# Reshaping a minibinder on a YhcG N-terminal domain

The binder covers a stretch of helix and a neighbouring tyrosine-rich loop on its target, a YhcG N-terminal domain-containing protein from unclassified Candidatus Omnitrophota. Every structure and outcome here comes from computation, not experiment.

Target sequence: MKNIAGKEYVNFLNEIKSRIVTTRIQAIRSVSKELICLYWDIGKSIVERQNKFGWGKGVVEQLSSDLNREYHNYEGFSPDNLWRMRMFYLAYKDDQKLAQLVPELPWGHNILIMQKVKNTKEKEYYITASIKFGWSRNVLLNQIKADAYALSIRQKTHNFPRVLPKHLAEQADESINCQNI

Starting binder, 66 residues: MSKEERFLNRVKELAEKYRKTKDKIVYMAFLEAMLLLLTSDFSERTISAAISIYKEVKAEYLKAQQ

Folding the sequences together gives this model.
Amino acid sequence: MKNIAGKEYVNFLNEIKSRIVTTRIQAIRSVSKELICLYWDIGKSIVERQNKFGWGKGVVEQLSSDLNREYHNYEGFSPDNLWRMRMFYLAYKDDQKLAQLVPELPWGHNILIMQKVKNTKEKEYYITASIKFGWSRNVLLNQIKADAYALSIRQKTHNFPRVLPKHLAEQADESINCQNI
Amino acid sequence: MSKEERFLNRVKELAEKYRKTKDKIVYMAFLEAMLLLLTSDFSERTISAAISIYKEVKAEYLKAQQ
């Protein structure tokens, strides 16, 4: 049999390849978003039960021990990670806009922002920028260290264009990486 | 056993465990295992197999939630 070879067939093949890649990316993003939402639910449950039953600070350690005993091969229930789930819920429970945005970020990004950024408007900047530009965790960290939020505020108050330092511009250009695929 | 083989075996194992238990914690472990796709250079066959399993398990999970 002779192969079909023409511009229209090549365009068709490329369209099919593109749809396969897009579907794969969407599925992987869906996995991450689902997991983040489940972490939110666990954090919420911990906070609500601590408030309702007056459980002390030791409850997270006991919960971690009990869950690890039952689920030997699951590493997500370290005491540190359970505390992070609790902190995650508390950080965003009263901010509907941010609560809807943070599931779009992988857990590592969310941890980084919670640990390094305290101001709510600054959190919003790093959350939205990470989503918009597809920043890797390393790029996000470098943007926080460079105080990109402060630079963004100064640029909004100036009429003159500003040229970002080359290393900051290159980090922004590195925003698309394996975290989003 | 290669990293790719260990990944697919773990995903299949967790999927089977979820189907037997309907345990939300097992579903979480399954999702966590799936995230290795974000950082891995696996074959198209493995990626496609893992995604197919995810779609099946997710459908079962959503049905159980009603």
């Amino acid at each position: 049999m002779k192969n079909i070879a023409g511009k229209e067939y090549v365009n068709f093949l490329n369209e099919i390849k593109s749809r396969i890649v897009t579907t794969r990316i969407q599925a992987i993003r869906s996995v991450s978003k689902e997991l983040i939402c489940l972490y939110w639910d666990i954090g919420k449950s911990i906070v609500e039960r601590q408030n309702k039953f007056g459980w002390g600070k030791g409850v997270v350690e006991q919960l971690s021990s009990d869950l690890n005993r039952e689920y030997h091969n699951y590493e997500g229930f370290s005491p540190d990670n359970l505390w992070r789930m609790r902190m995650f819920y508390l950080a965003y429970k009263d901010d509907q806009k941010l609560a809807q945005l943070v599931p779009e970020l992988p857990w590592g990004h969310n941890i980084l922002i919670m640990q390094k950024v305290k101001n709510t408007k600054e959190k919003e900047y790093y959350i939205t920028a990470s989503i918009k530009f597809g920043w890797s965790r390393n790029v996000l960290l470098n943007q926080i260290k460079a105080d990109a939020y402060a630079l963004s505020i100064r640029q909004k108050t100036h009429n003159f264009p500003r040229v970002l330092p080359k290393h900051l511009a290159e980090q922004a250009d590195e925003s698309i990486n394996c975290q989003n695929i | 056993m290669s990293k790719e083989e260990r990944f697919l075996n773990r995903v299949k194992e967790l999927a089977e465990k979820y189907r037997k238990t309907k345990d939300k914690i097992v579903y979480m472990a399954f999702l966590e295992a799936m995230l290795l796709l974000l950082t891995s250079d696996f074959s198209e066959r493995t990626i496609s197999a893992a995604i197919s399993i995810y779609k099946e398990v997710k459908a079962e999970y959503l049905k159980a939630q009603q």

The binder's second and third helices supply most of the initial contacts. Each trial mutates the best design so far and is compared with it. Mutations always refer to the binder, and target residues are marked as such.

## 1. p.Ile25Gln/p.Leu31Asp

In helix 2, Ile25 rests on target Tyr71 and Phe77, and Leu31 on target Val31, Glu34 and Leu35. Do these mutations hurt predicted binding?

Yes, severely, and no reliable pose emerges. Both put polar groups on largely hydrophobic surfaces, and Asp31 may also repel target Glu34.

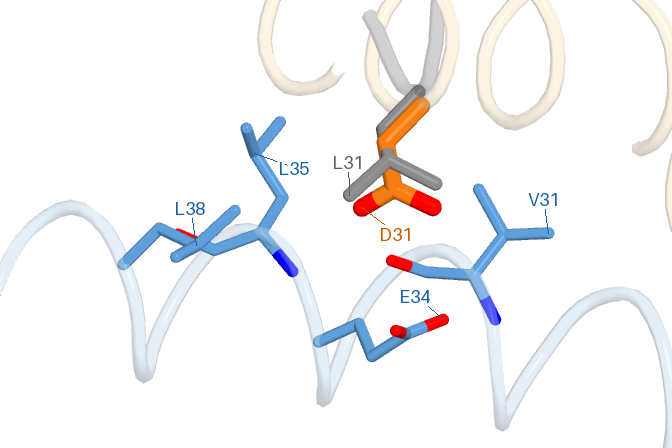
p.Leu31Asp, overlaid on the earlier pose near target Val31, Glu34, Leu35 and Leu38, with the old side chain gray, the new orange and the target blue. Throughout, dashed lines are the polar contacts of just the one model drawn; a bond that most other predictions lack is treated as absent in the text.

## 2. p.Met28Leu/p.Leu36Lys/p.Ser40Asn

Met28 nestles among target Leu38, Tyr39, Ile42 and Phe77, while Leu36 and loop residue Ser40 make no lasting contact. Would ordering this variant give me a better binder?

No, a worse one is predicted. Leu28 meets target Leu35, Leu38 and Phe77 but misses Tyr39 and Ile42; the other two remain unengaged. Which mutation causes the loss is unclear.

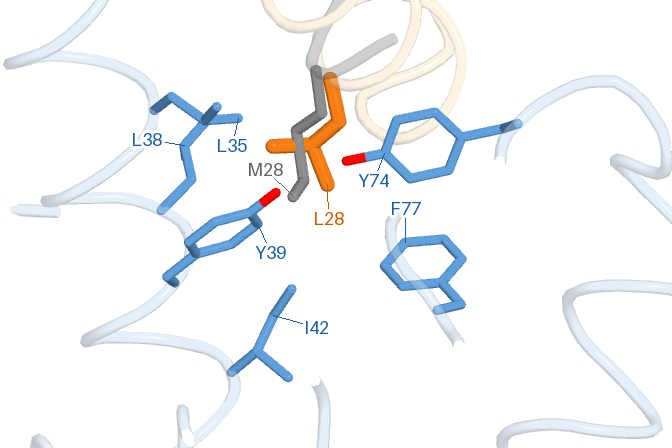
p.Met28Leu beside target Leu35, Leu38, Tyr39, Ile42 and Phe77.

## 3. p.Leu31Trp/p.Tyr54Ile

Leu31 lies against the target helix, where Tyr54, from binder helix 3, covers target Val31 and hydrogen-bonds to Ser30 and Glu34. Before I order these, do they hurt binding?

Yes, predicted binding suffers badly, leaving no trustworthy pose. Tryptophan may be too bulky, and isoleucine lacks tyrosine's hydroxyl.

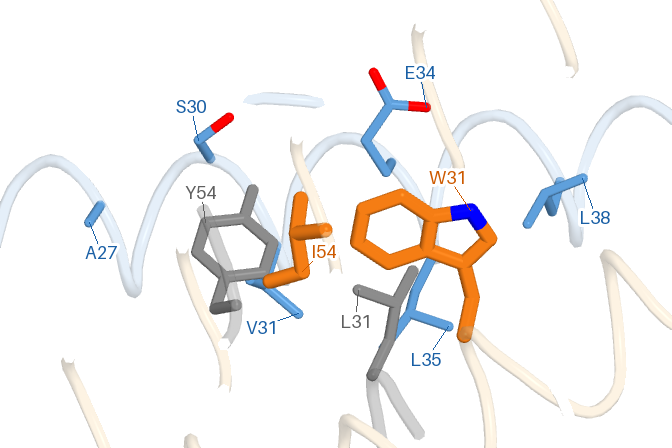
p.Leu31Trp/p.Tyr54Ile near target Ser30, Val31, Glu34 and Leu35.

## 4. p.Tyr27Met/p.Leu35Asp

Tyr27 hydrogen-bonds to target Glu34 and leans on target Leu38. Binder Leu35 touches target Val31, Ser32 and Leu35. What outcome should I expect?

Binding is likely far weaker, and the model cannot place the binder with confidence. Losing a hydroxyl and burying a charge are both plausible causes.

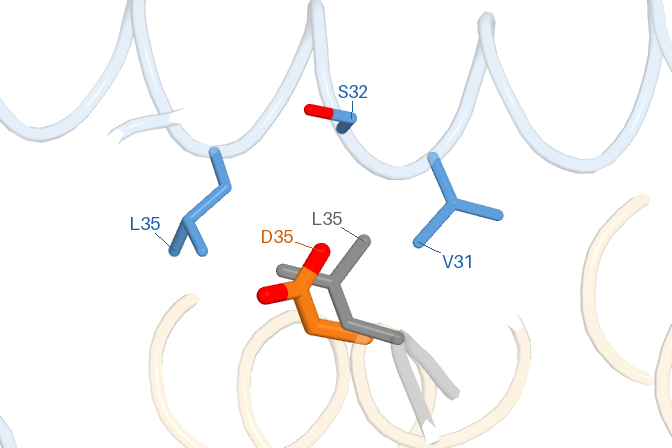
p.Leu35Asp beside target Val31, Ser32 and Leu35.

## 5. p.Lys55Tyr/p.Tyr61Phe/p.Leu62Arg

Along helix 3, Lys55 and Leu62 have no stable partners, and Tyr61 only grazes target Glu34 and Leu38. Do these mutations hurt predicted binding?

No, they help, and all three carry forward. Tyr55 settles on target Ala27, Phe61 remains marginal, and Arg62 brushes target Ile176. Binder Tyr54 adds a hydrogen bond to the target Val31 backbone. Closer seating of this helix may explain the gain.

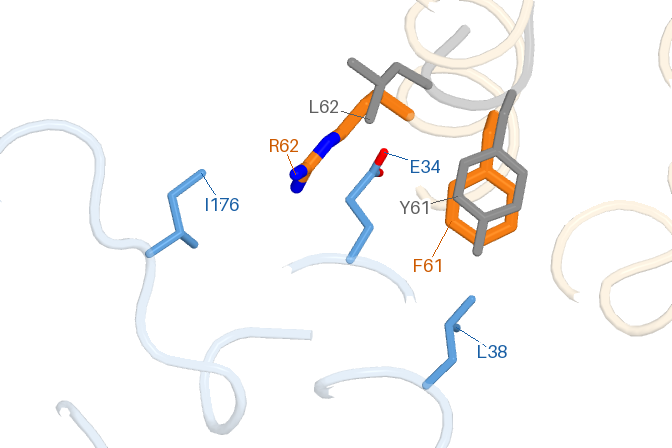
p.Tyr61Phe/p.Leu62Arg with target Glu34, Leu38 and Ile176.

## 6. p.Ile25Met/p.Tyr54Phe

Ile25 contacts target Tyr71 and Phe77, while Tyr54 hydrogen-bonds to target Ser30, Glu34 and nearby backbone. Would ordering this pair give me a better binder?

No, it is modelled as worse. Met25 reaches target Ile42 as well, and Phe54 keeps the ring's packing but loses its hydrogen bonds. The missing hydroxyl is a reasonable suspect.

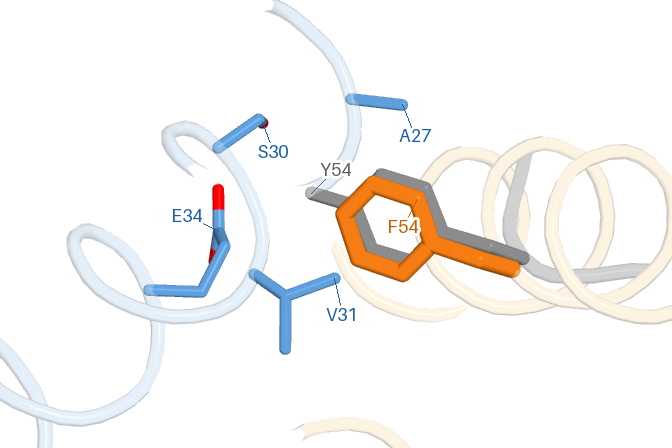
p.Tyr54Phe beside target Ala27, Ser30, Val31 and Glu34.

## 7. p.Leu37Tyr/p.Tyr54Ile

Leu37 rests on target Ile28, and Tyr54 spans target Ser30, Val31 and Glu34. Before these go on the order sheet, do they hurt binding?

Yes, predicted binding suffers. Tyr37 finds no steady partner, Ile54 retains only target Val31, and binder Tyr55 leaves target Ala27. Both helices appear to lose useful contact.

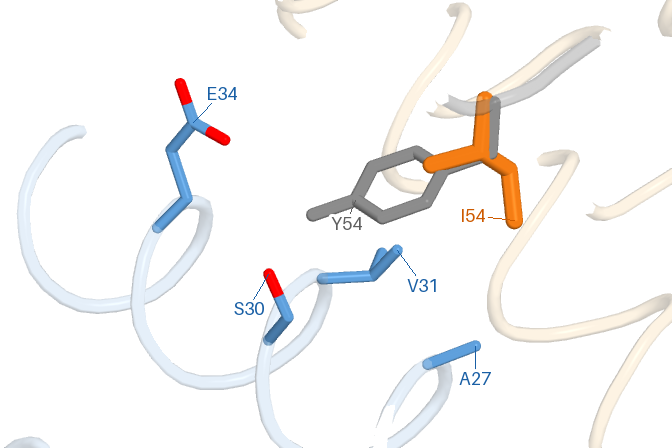
p.Tyr54Ile with target Ala27, Ser30, Val31 and Glu34.

## 8. p.Val26Phe/p.Tyr55His

Val26 skims target Tyr71, and Tyr55 sits on target Ala27. How should predicted binding compare?

It is likely comparable, and neither mutation is kept. Phe26 packs against target Tyr71 while His55 only grazes Ala27, so a gain and a loss may cancel.

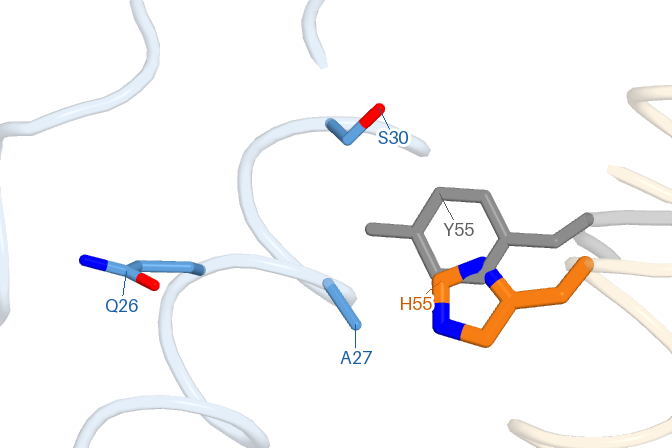
p.Tyr55His near target Gln26, Ala27 and Ser30.

## 9. p.Ile25Leu/p.Tyr55Phe

Ile25 lies against target Tyr71 and Phe77, and Tyr55 against target Ala27. Do these mutations hurt predicted binding?

Yes, greatly. Both replacements keep their partners, though binder Tyr54 loses its hydrogen bonds to the target backbone. A subtle shift in fit is possible, but the contacts hardly explain so large a drop.

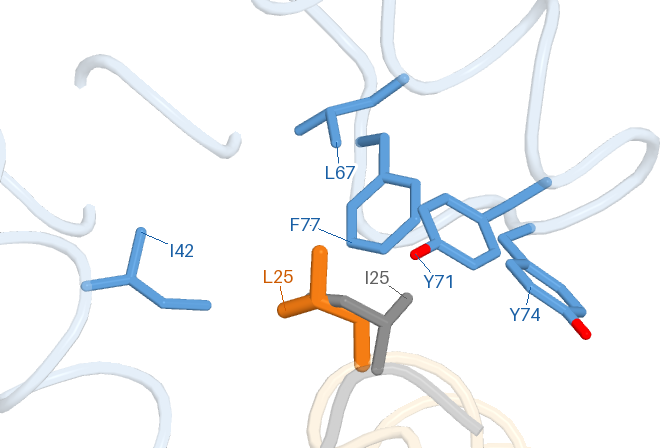
p.Ile25Leu among target Ile42, Leu67, Tyr71, Tyr74 and Phe77.

## 10. p.Leu36Lys/p.Lys58Arg

Leu36 has no steady target contact. Lys58 hydrogen-bonds to target Ser30 and lies against Glu34. Would ordering this pair give me a better binder?

Yes, a better one is predicted, and both carry forward. Arg58 keeps the same partners, Lys36 remains free, and binder Tyr54 lets go of target Glu34. Arginine may suit this polar, acidic spot, but the contacts show no clear cause.

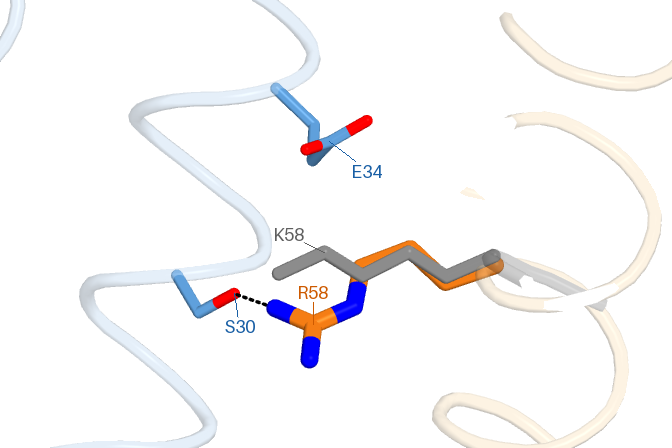
p.Lys58Arg beside target Ser30 and Glu34.

## 11. p.Ala29Glu/p.Leu31Val/p.Leu38Ile

Ala29 touches target Tyr74, Leu31 touches target Val31, Glu34 and Leu35, and binder Leu38 touches target Ile28. Before I order these, do they hurt binding?

Yes, predicted binding falls sharply, with no dependable pose. Glutamate may crowd the target tyrosine, while valine and isoleucine, branched close to the backbone, may fit and support the helix less well.

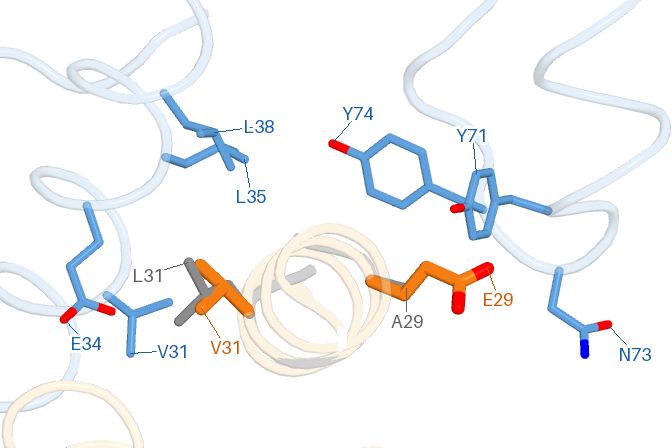
p.Leu31Val/p.Ala29Glu near target Val31, Glu34, Leu35 and Tyr74.

## 12. p.Val26Ala/p.Glu44Asp

Val26 lightly touches target Tyr71, and Glu44 forms a salt bridge with target Arg24. What is the expected outcome?

Binding is likely comparable, and the best design so far stands. Ala26 packs against target Tyr71 and hydrogen-bonds to it through its backbone. The shorter Asp44 loses the bridge and grazes target Ile20. That bridge seems dispensable or readily offset.

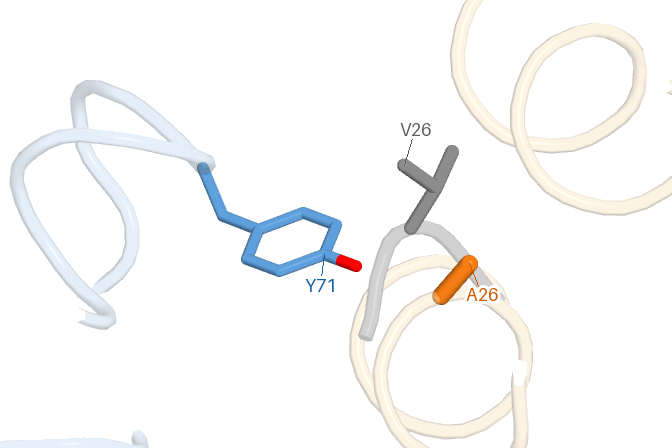
p.Val26Ala beside target Tyr71.

## 13. p.Ile25Leu/p.Met28Asn/p.Ala29Met

Ile25 and Ala29 face the target's aromatic loop, and Met28 packs among target Leu35, Leu38, Tyr39, Ile42 and Phe77. Do these mutations hurt predicted binding?

Yes, heavily. Leu25 adds target Leu67 and Met29 adds Tyr71, but Asn28 keeps only a hydrogen bond to target Tyr74. Emptying the hydrophobic pocket probably costs, although Leu25 also appeared in the large drop of trial 9.

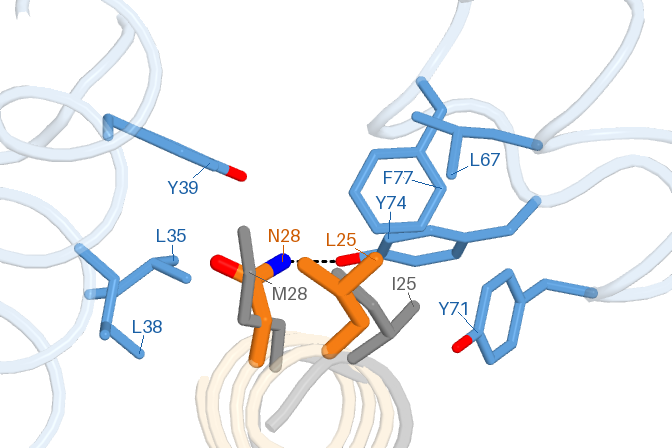
p.Met28Asn/p.Ile25Leu near target Leu38, Tyr39, Tyr71, Tyr74 and Phe77.

## 14. p.Glu44Leu/p.Arg58Glu

Glu44 pairs with target Arg24, while Arg58 contacts target Ser30 and Glu34. Would ordering this variant give me a better binder?

No, a far worse one is predicted, without a credible pose. Since trial 12 tolerates losing the salt bridge, repulsion between Glu58 and target Glu34 is the likelier cause.

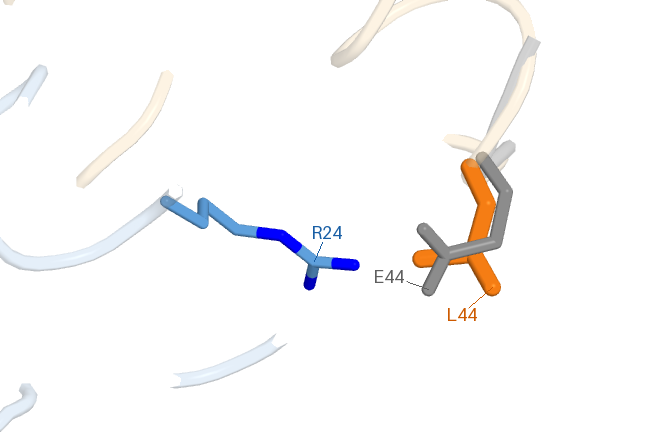
p.Glu44Leu, overlaid on the earlier pose, beside target Arg24.

## 15. p.Asp23Trp/p.Glu32Phe

Loop residue Asp23 hydrogen-bonds to target Tyr71. Glu32 now only brushes target Leu35, Tyr39, Glu75 and Gly76. Before I order these, do they hurt binding?

No, they are predicted to be essentially neutral and are not kept. Trp23 merely grazes target Tyr71, while Phe32 meets target Glu75, Ile176 and Gln179. New packing may offset the lost hydrogen bond.

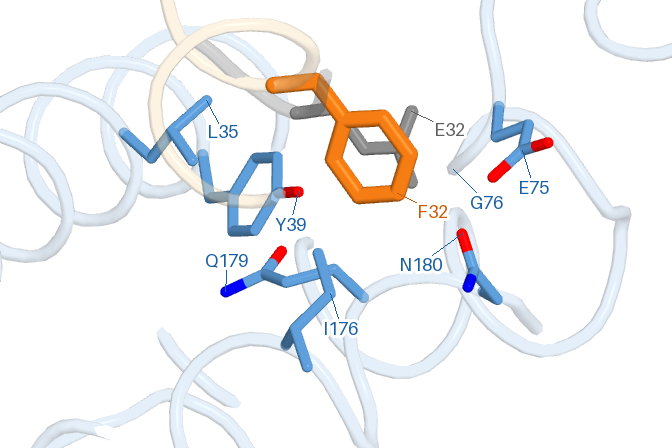
p.Glu32Phe with target Tyr39, Glu75, Ile176 and Gln179.

## 16. p.Arg10Thr/p.Tyr54Leu

Arg10, in helix 1, hydrogen-bonds to the target Asn73 backbone, and Tyr54 to target Ser30 and Val31. What should I expect?

Binding is likely much weaker. Thr10 loses contact, and Leu54 holds only target Val31. As with the other replacements at 54, the vanished hydrogen bonds may matter, though this mutation is not tested alone.

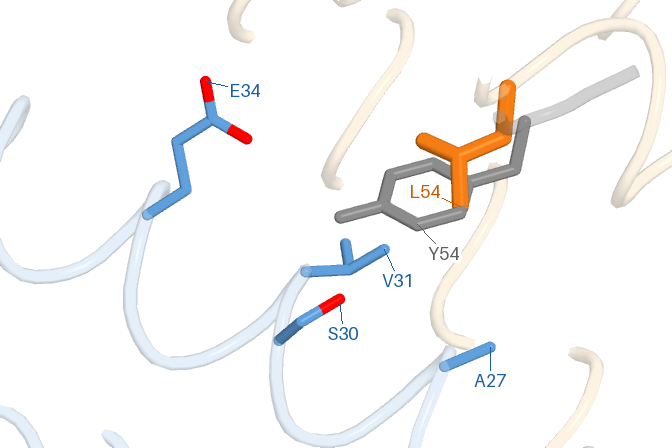
p.Tyr54Leu beside target Ala27, Ser30, Val31 and Glu34.

## 17. p.Met28Leu/p.Glu32Arg

Met28 fills the hydrophobic pocket, and Glu32 sits loosely near target Tyr39 and Glu75. Do these mutations hurt predicted binding?

No, they help, and both are kept. Leu28 retains the pocket contacts except target Ile42. Arg32 hydrogen-bonds to target Tyr39 and the Glu75 backbone, and both it and binder Lys36 form salt bridges with target Glu75. Charge complementarity probably contributes. Leu28 and Lys36 also appeared in trial 2, so that loss may reflect Asn40 or the different background.

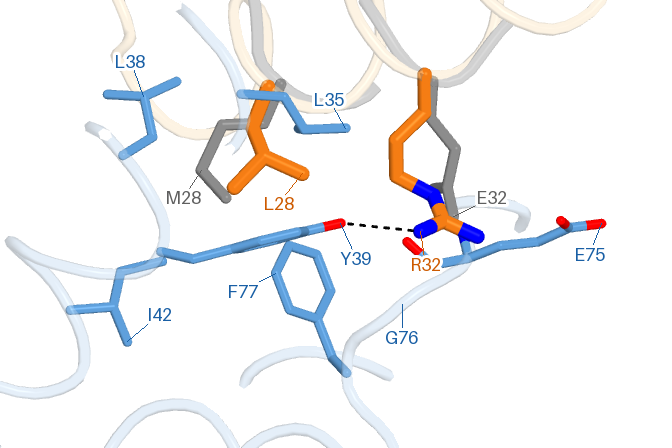
p.Met28Leu/p.Glu32Arg near target Leu35, Tyr39, Glu75 and Phe77.

## What this target wants

The best design overall comes from trial 17. It carries p.Met28Leu/p.Glu32Arg/p.Leu36Lys/p.Lys55Tyr/p.Lys58Arg/p.Tyr61Phe/p.Leu62Arg and is predicted to bind far better than the start, with a confidently modelled interface.

Final binder: MSKEERFLNRVKELAEKYRKTKDKIVYLAFLRAMLKLLTSDFSERTISAAISIYYEVRAEFRKAQQ

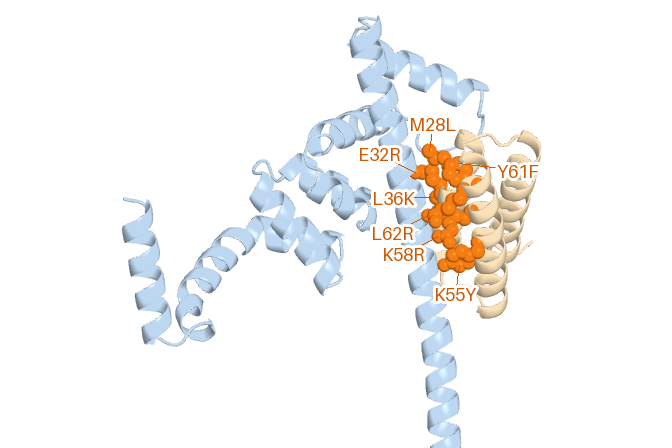
The whole final complex, with the target pale blue, the binder pale orange and side chains that differ from the start as orange spheres.

The predictions favor a hydrophobic face on binder helix 2: isoleucine at 25 against the target's aromatic loop, leucine or methionine at 28 in the pocket around target Leu38 and Phe77, and leucines at 31 and 35 over target Val31. They also favor tyrosines at 27 and 54, which combine packing with hydrogen bonds, and at 55 over target Ala27. Around this core they favor positive charge, with binder Arg32 and Lys36 facing target Glu75, and Arg58 and Arg62 facing target Glu34.

They disfavor polar residues in the core, acids near target Glu34, resizing binder Leu31 and replacing Tyr54. Even leucine at 25 appears only in much weaker predicted binders. Because every trial combines mutations, each of these preferences remains an inference.